Target, a carrier domain-containing protein from Alphaproteobacteria: MLPVEPVENNNNMIDTIRRLLAQNGKLHAPIEKISNSADLYDAGLTPFAAIRVMLALEEAFDVEFPPEMLRRQSFSSIDAISACLAQATPIAKLRRAA
Starting binder, a nanobody: QVQLVESGGGLVQPGGSLRLSCAASGFTISDYDMYWVRQAPGKGPEWLSHMFANVDLTKYTDSVKGRFTISRDNAKNTLYLQMNSLKPDDTAVYYCVAGELMSDDFRYWGQGTQVTVSS

Computed backbone of the complex, before any changes:
Amino acid sequence: MLPVEPVENNNNMIDTIRRLLAQNGKLHAPIEKISNSADLYDAGLTPFAAIRVMLALEEAFDVEFPPEMLRRQSFSSIDAISACLAQATPIAKLRRAA
Amino acid sequence: QVQLVESGGGLVQPGGSLRLSCAASGFTISDYDMYWVRQAPGKGPEWLSHMFANVDLTKYTDSVKGRFTISRDNAKNTLYLQMNSLKPDDTAVYYCVAGELMSDDFRYWGQGTQVTVSS
Repeated sequence: MLPVEPVENNNNMIDTIRRLLAQNGKLHAPIEKISNSADLYDAGLTPFAAIRVMLALEEAFDVEFPPEMLRRQSFSSIDAISACLAQATPIAKLRRAA
Repeated sequence: QVQLVESGGGLVQPGGSLRLSCAASGFTISDYDMYWVRQAPGKGPEWLSHMFANVDLTKYTDSVKGRFTISRDNAKNTLYLQMNSLKPDDTAVYYCVAGELMSDDFRYWGQGTQVTVSS
């Protein structure tokens, strides 16, 4: 039985973000009830939980968030996290231009 | 009474090294997220390095990674930035900043120390 997926592309990034938030975020509601644009701090994300989520994201996606990206806004929603991950993805994962 | 005082800046040749110091008074630096920020003429501020208050973790922006090292001496209540392999593009005023994680509240700033990398 496959889990219910978003209507959108087969985007494992969003599914992974949701799993890591459920595991590390200490949110007030089940992750399934939190939309991609919902404010995670209103849903219970604390500054310390955000650090744990950040570390889990770095490990899961093999990326490193630079200091300039570690702002309250960067973890304000699932969409915001997704945007930060897209910027943090190393170019080295792409085959060198040939 | 709270104060951050940077020192150790100066003129250095490309490829050289400098160590910046940031002496804090009026608070304990290990209680705060600590940062090094630089601003070159005509540019916005660049956040170089972050030492976390509550976890054993440091982070660097890509342009200085591998060349700069943030560290702290709690007995002296002092933050450091070791800068190696300096380039002309590193020329800037360097600031020490104390803040609280994820609050966007960067409460205390030093007055800065000038670093000039030129032959």

No binding was measured for this document; every structure and every effect described here is a computed prediction. Residues are numbered sequentially along each chain.

The first step was the swap V55I in the binder's CDR2. In the starting design, V55 rested against the target's I51. Our model suggested that V55I enhanced recognition of the target, and the swap was carried forward. The new I55 made only light contact with I51 and L55, while K59, also in CDR2, gained packing against F65 of the target. The larger aliphatic side chain probably suited this greasy patch, although its own contacts were too slight to account for the gain.

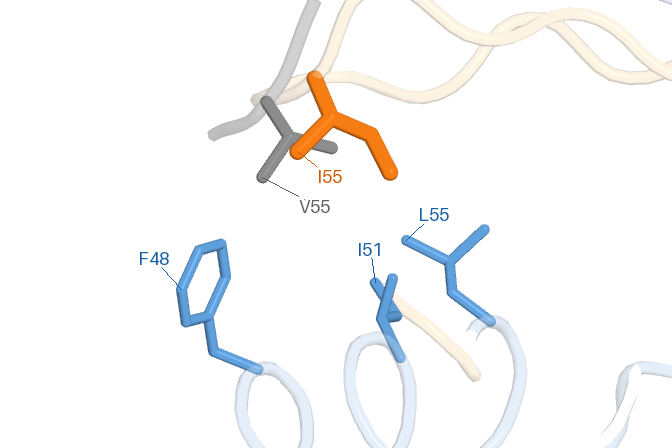
V55I, with the old valine in gray, the new isoleucine in orange and the target's F48, I51 and L55 in blue. Dashes in these pictures mark polar contacts in a single prediction; the discussion ignores those that don't recur across predictions.

The second step moved to CDR3 with L101P. In the parent, L101 packed against the target's I51. The read on L101P was a probable loss in affinity, so the parent was kept. P101 had no lasting contact with the target. I55 now packed on I51, and D104 formed a hydrogen bond to the backbone of R72, but K59 lost both its hydrogen bond to the backbone of F65 and its packing there, and T61 lost a hydrogen bond to E68. Proline is smaller and more rigid than leucine, which may be why it failed to replace the lost contact.

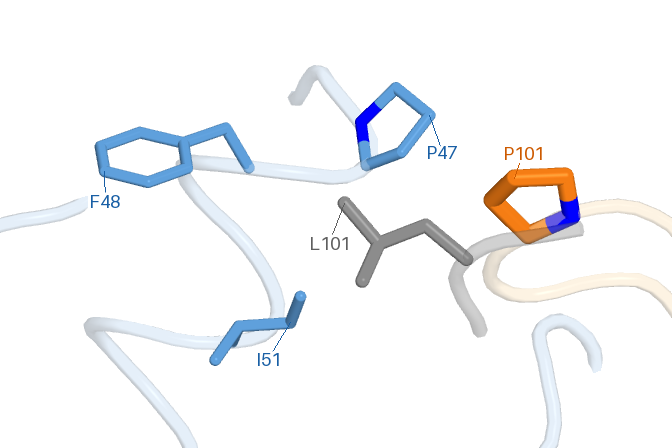
L101P, shown with the target's P47, F48 and I51.

Step three paired T58S in CDR2 with L101R in CDR3. T58 had no steady partner on the target, while L101 again packed on I51. With the two swaps together, the predicted association with the target seemed to deteriorate, and the parent stayed in place. S58 remained without a contact. R101 lay against P47, F48 and I51, and D104 engaged R72, yet the K59 contacts with F65 and the T61 hydrogen bond to E68 were lost. A likely cost was placing a positive charge against a nonpolar surface, though the pairing leaves the share of each swap unresolved.

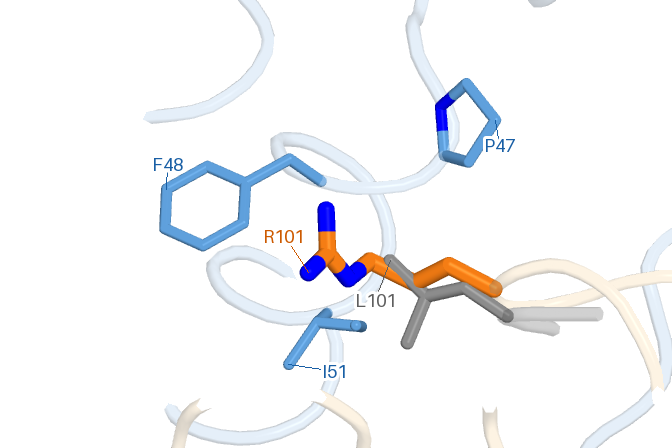
L101R, shown with the target's P47, F48 and I51.

The fourth step combined L57F in CDR2 with L101V in CDR3. L57 had only grazed the target's M54 and L55, and L101 packed on I51. If both swaps went ahead, the parent was predicted to be outperformed as a binder of the target; they were adopted together. F57 packed on L55, and V101 reached both I51 and L70. Elsewhere, N54 packed on F48, and D104 packed on R72 and formed a hydrogen bond to its backbone. Both new side chains were nonpolar, in keeping with the surface they met, but this step alone could not say which one helped.

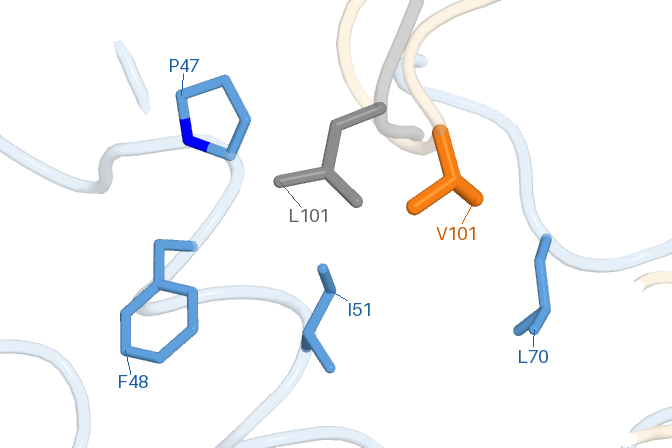
L101V, shown with the target's P47, F48, I51 and L70.

Step five tested S103E in CDR3, where S103 had made only slight contact with the target's P47. Our model suggested that S103E hindered recognition of the target, and the parent was retained. This came despite a new salt bridge between E103 and R72, along with packing of M102 on I51 and a hydrogen bond from the M102 backbone to R72. In exchange, W47 no longer packed on R71, T61 lost its hydrogen bond to E68, and V101 came away from I51. The new charge pair probably did not repay those losses.

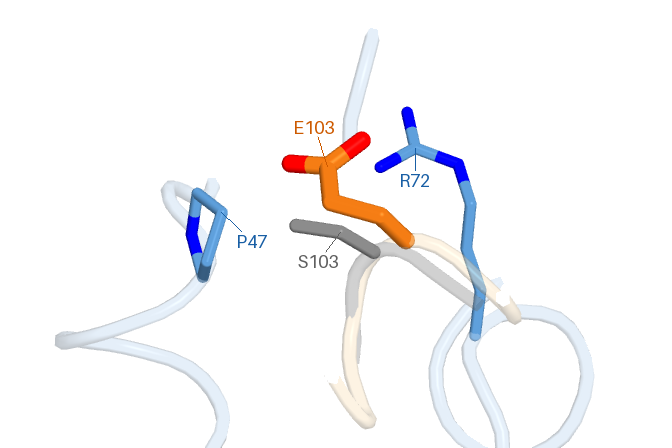
S103E, shown with the target's P47 and R72.

The sixth step changed two aromatic residues at once, F52I in CDR2 and F106W in CDR3. F52 packed on the target's I51, M54 and L70, while F106 lay against R71. The read on this pair was a probable and large loss in affinity, and neither swap was kept. The model could not place the variant on the target with any certainty, so there were no new contacts to interpret. Isoleucine offers less surface than phenylalanine, which may have weakened the packing at position 52, but the effect of F106W cannot be separated from it.

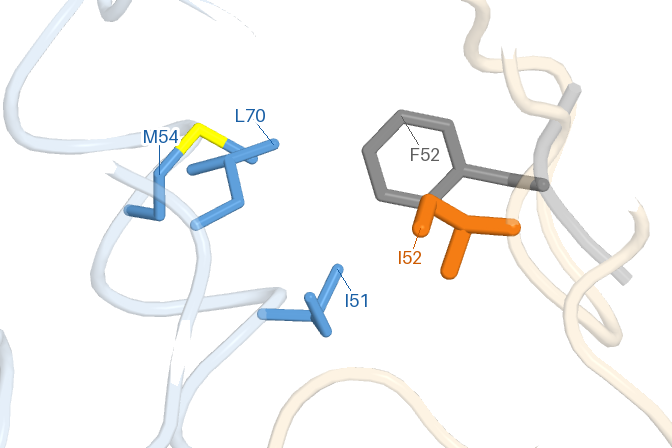
F52I, shown with the target's I51, M54 and L70.

Step seven was K59I in CDR2. K59 was among the busiest residues of the parent: it packed on the target's M54, F65, P67 and L70, formed a salt bridge with E58, and made a hydrogen bond to the backbone of F65. With K59I, the predicted association with the target seemed to deteriorate severely, and the lysine was restored. No reliable placement of the variant emerged. Isoleucine can pack, but it carries no charge to pair with E58 and cannot form the side-chain hydrogen bond, which is the most probable reason for the drop.

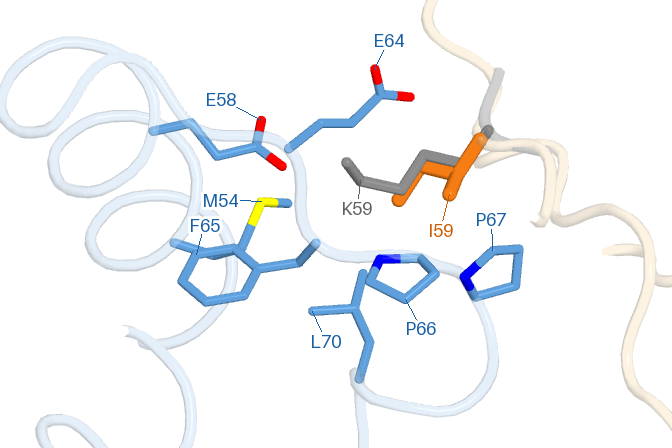
K59I laid onto the earlier design's pose, with the target's M54, E58, E64, F65, P66, P67 and L70.

The eighth step, M102G, returned to CDR3. M102 packed on the target's P47, A50, L70 and F75, a largely nonpolar group. If M102G went ahead, the parent was predicted to remain much the better binder of the target, and it did stay the parent. The variant had no trustworthy bound arrangement. Glycine has no side chain to fill the space that methionine occupied, so the loss of this packing is the simplest inference.

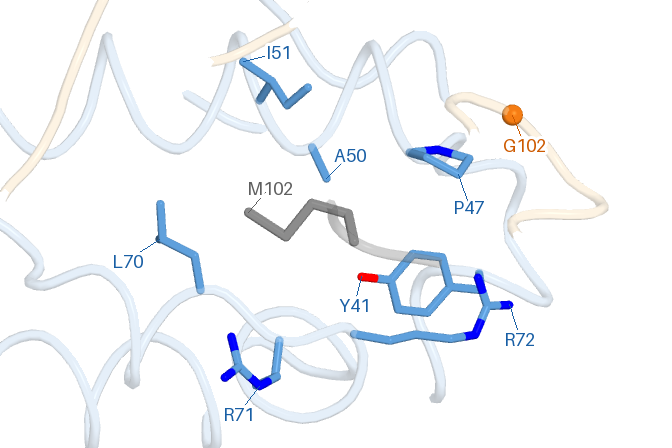
M102G laid onto the earlier design's pose, with the target's Y41, P47, A50, I51, L70, R71 and R72.

Step nine went back to position 55 with I55E. In the parent, I55 packed on the target's L55. Our model suggested that I55E hindered recognition of the target, and the isoleucine was kept. E55 had no steady contact, and the neighboring N54 lost its packing on F48. A negatively charged side chain gains little beside nonpolar residues such as I51 and L55, which probably explains the decline.

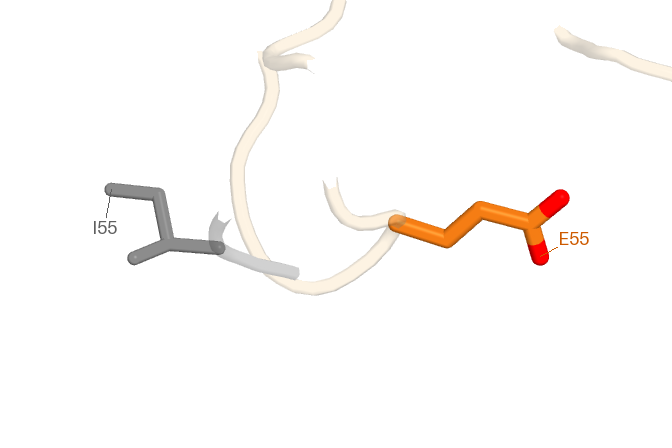
I55E, with the old binder laid onto the new pose and no target residue close enough to be drawn.

Step ten placed a different side chain at position 102, M102F. The methionine still packed on P47, A50, L70 and F75 of the target. The read on M102F was a probable gain in affinity, and the phenylalanine became part of the parent. F102 kept all four of those contacts and added I51, M54 and R71. The broad aromatic ring probably covered more of the nonpolar surface than methionine had.

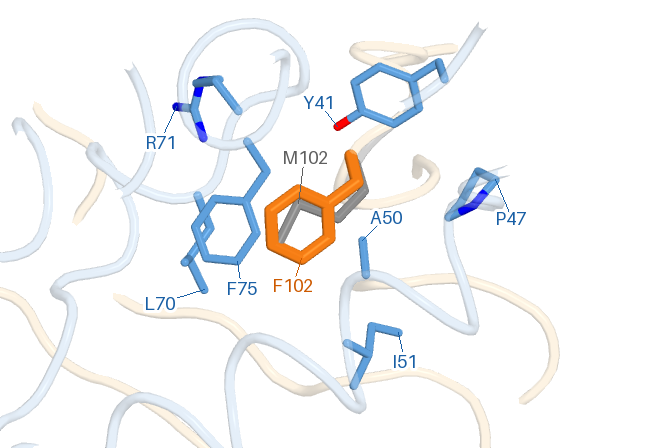
M102F, shown with the target's Y41, P47, A50, I51, L70, R71 and F75.

Step eleven changed neighboring CDR3 residues together, V101F and F102D. V101 packed on the target's I51 and L70, and F102 held the wide set of contacts just described. With both swaps, the predicted association seemed to deteriorate sharply, and the parent was left unchanged. The model found no dependable placement for the variant. Putting a charged aspartate where an aromatic ring had met nonpolar residues is a likely cause, but V101F may have contributed too.

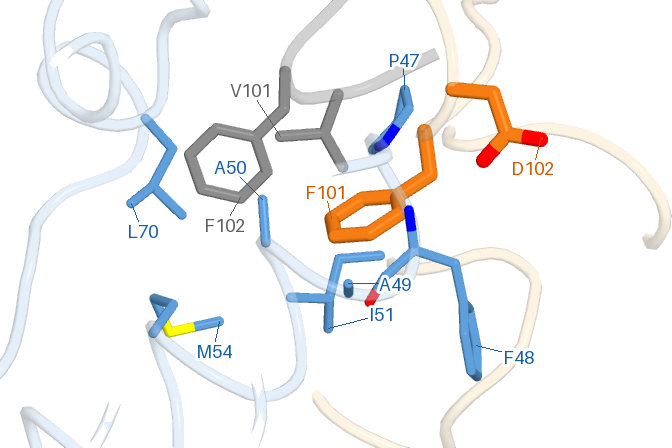
V101F and F102D laid onto the earlier design's pose, with the target's P47, F48, A49, A50, I51, M54 and L70.

Step twelve was D104G, also in CDR3. D104 packed on the target's R71 and R72 and formed a hydrogen bond to the backbone of R72. If D104G went ahead, the parent was predicted to remain the better binder of the target, so the aspartate stayed. G104 only grazed R72. The backbone of F102 did form a hydrogen bond to R72, but this apparently did not compensate. Glycine removed both the side-chain hydrogen bond and a negative charge close to two arginines.

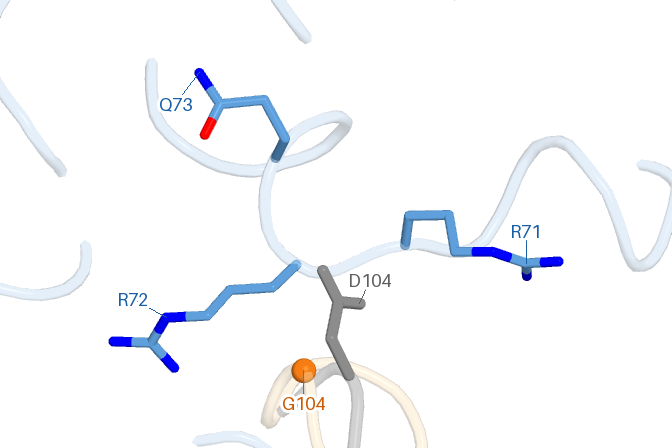
D104G, shown with the target's R71, R72 and Q73.

Step thirteen tested F102S. The phenylalanine packed on P47, A50, I51, M54, L70, R71 and F75 of the target. Our model suggested that F102S strongly hindered recognition of the target, and the parent kept its aromatic ring. Again the variant could not be positioned with confidence. Serine is small and polar, so it probably could not replace such extensive nonpolar packing.

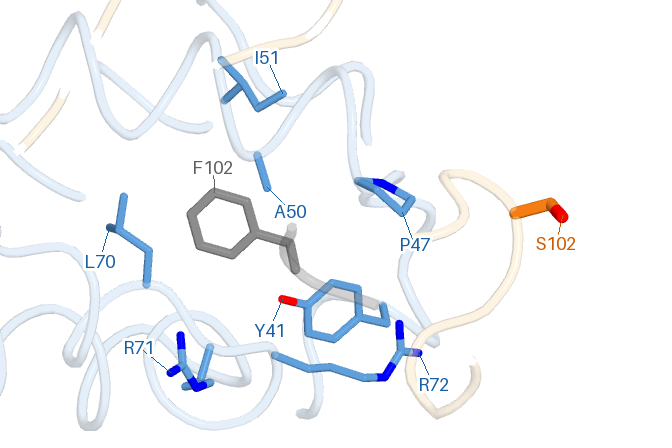
F102S laid onto the earlier design's pose, with the target's Y41, P47, A50, I51, L70, R71 and R72.

Step fourteen was V101T, a swap between side chains of similar size. V101 packed on the target's I51 and L70. The read on V101T was a probable and large loss in affinity, and valine was retained. T101 still packed on I51 and also met P47, but contact with L70 was gone. H50 and K59 both lost their packing on P67, and T61 lost its hydrogen bond to E68. The added polarity of threonine beside nonpolar residues may have contributed, though it hardly seems enough to explain so large a drop.

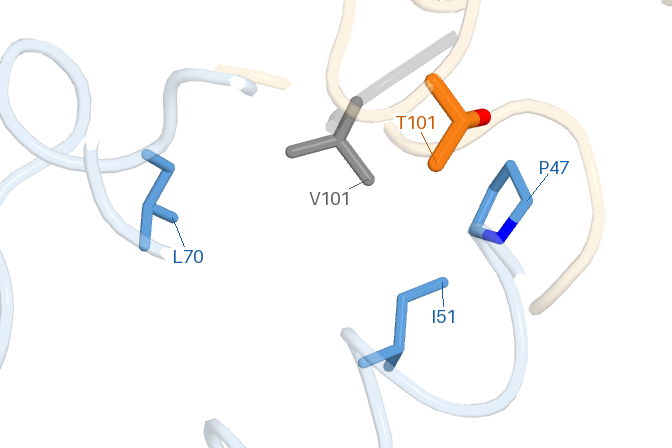
V101T, shown with the target's P47, I51 and L70.

Step fifteen, F57L, put the starting residue back at position 57 in CDR2. F57 packed on the target's L55. With F57L, the predicted association with the target seemed to improve, and the leucine was carried forward. Yet L57 only brushed M54 and L55, and V101 lost its packing on L70. The listed contacts therefore do not explain the gain. The result does suggest that phenylalanine at 57 was not what had made the earlier pair of swaps, L57F with L101V, favorable, although position 102 had changed in between.

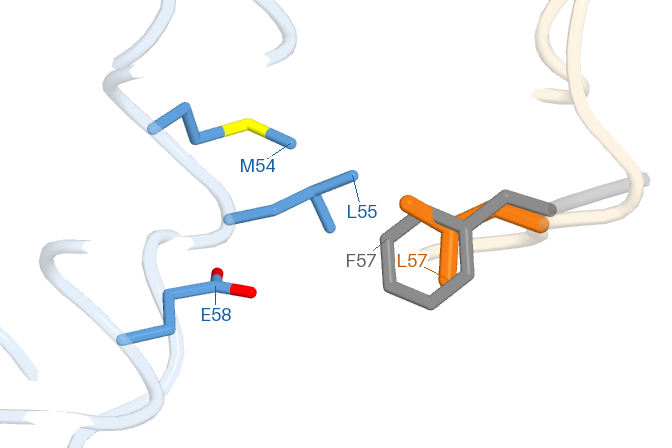
F57L, shown with the target's M54, L55 and E58.

Step sixteen was I55V, which restored the starting residue at position 55. I55 packed on the target's I51. If I55V went ahead, the parent was predicted to be matched as a binder of the target, with no real difference either way, and isoleucine was kept. V55 packed on I51 just as I55 had. Both are nonpolar, branched side chains, which probably makes them interchangeable in this context, even though isoleucine had been favored in the starting design.

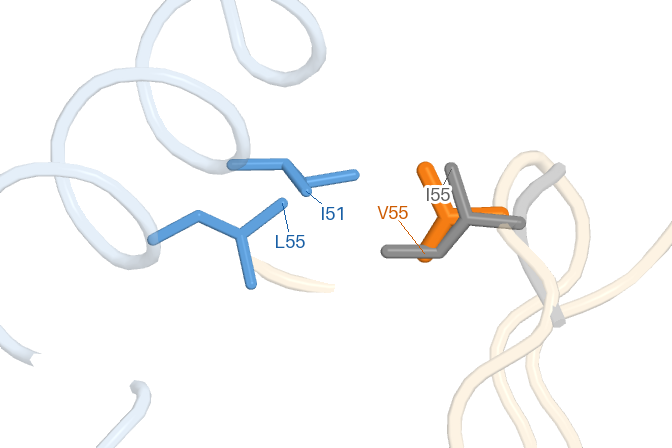
I55V, shown with the target's I51 and L55.

The overall best was the parent left standing after these steps. It differs from the starting design by V55I, L101V and M102F, and is predicted to be a far better binder than that design.

Final binder: QVQLVESGGGLVQPGGSLRLSCAASGFTISDYDMYWVRQAPGKGPEWLSHMFANIDLTKYTDSVKGRFTISRDNAKNTLYLQMNSLKPDDTAVYYCVAGEVFSDDFRYWGQGTQVTVSS

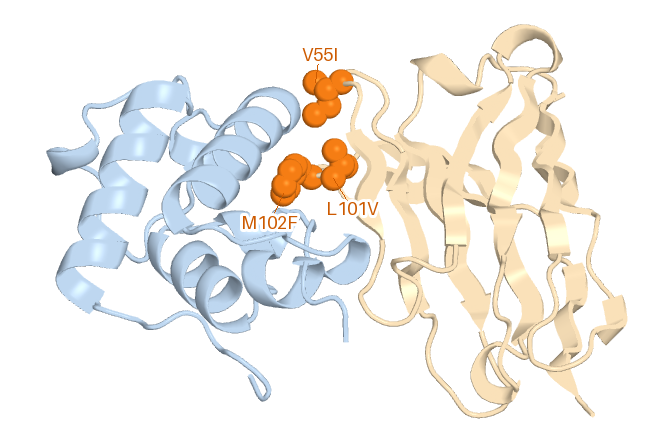
The whole final complex, with the target in pale blue, the binder in pale orange and the side chains that differ from the start as orange spheres.

Taken together, the predictions favor a binder that presents a nonpolar CDR3 tip to this target, framed by a few well-placed polar and charged contacts. Position 102 carries much of the interface. It wants a large nonpolar side chain to cover P47, A50, I51, M54, L70 and F75; phenylalanine was favored over methionine, while glycine and serine were strongly disfavored, as was aspartate when paired with V101F. Beside it, position 101 favors valine against I51. Proline and threonine did worse there, and arginine and phenylalanine appeared only in unfavorable pairs.

In CDR2, position 59 wants lysine, which combines packing with a salt bridge to E58 and a hydrogen bond to the backbone of F65. Position 55 wants an aliphatic side chain, either isoleucine or valine, and not glutamate. Leucine is preferred to phenylalanine at 57, for reasons the contacts leave open. Phenylalanine at 52 and 106 is best kept, but those two were only changed together, so their separate importance is uncertain.

Near R71 and R72, the predictions favor aspartate at 104 over glycine. They do not favor adding negative charge wherever an arginine is within reach, since glutamate at 103 gained a salt bridge and still fared worse. The main things to avoid are polar or very small residues at 102, charge at 55, and the loss of the lysine at 59.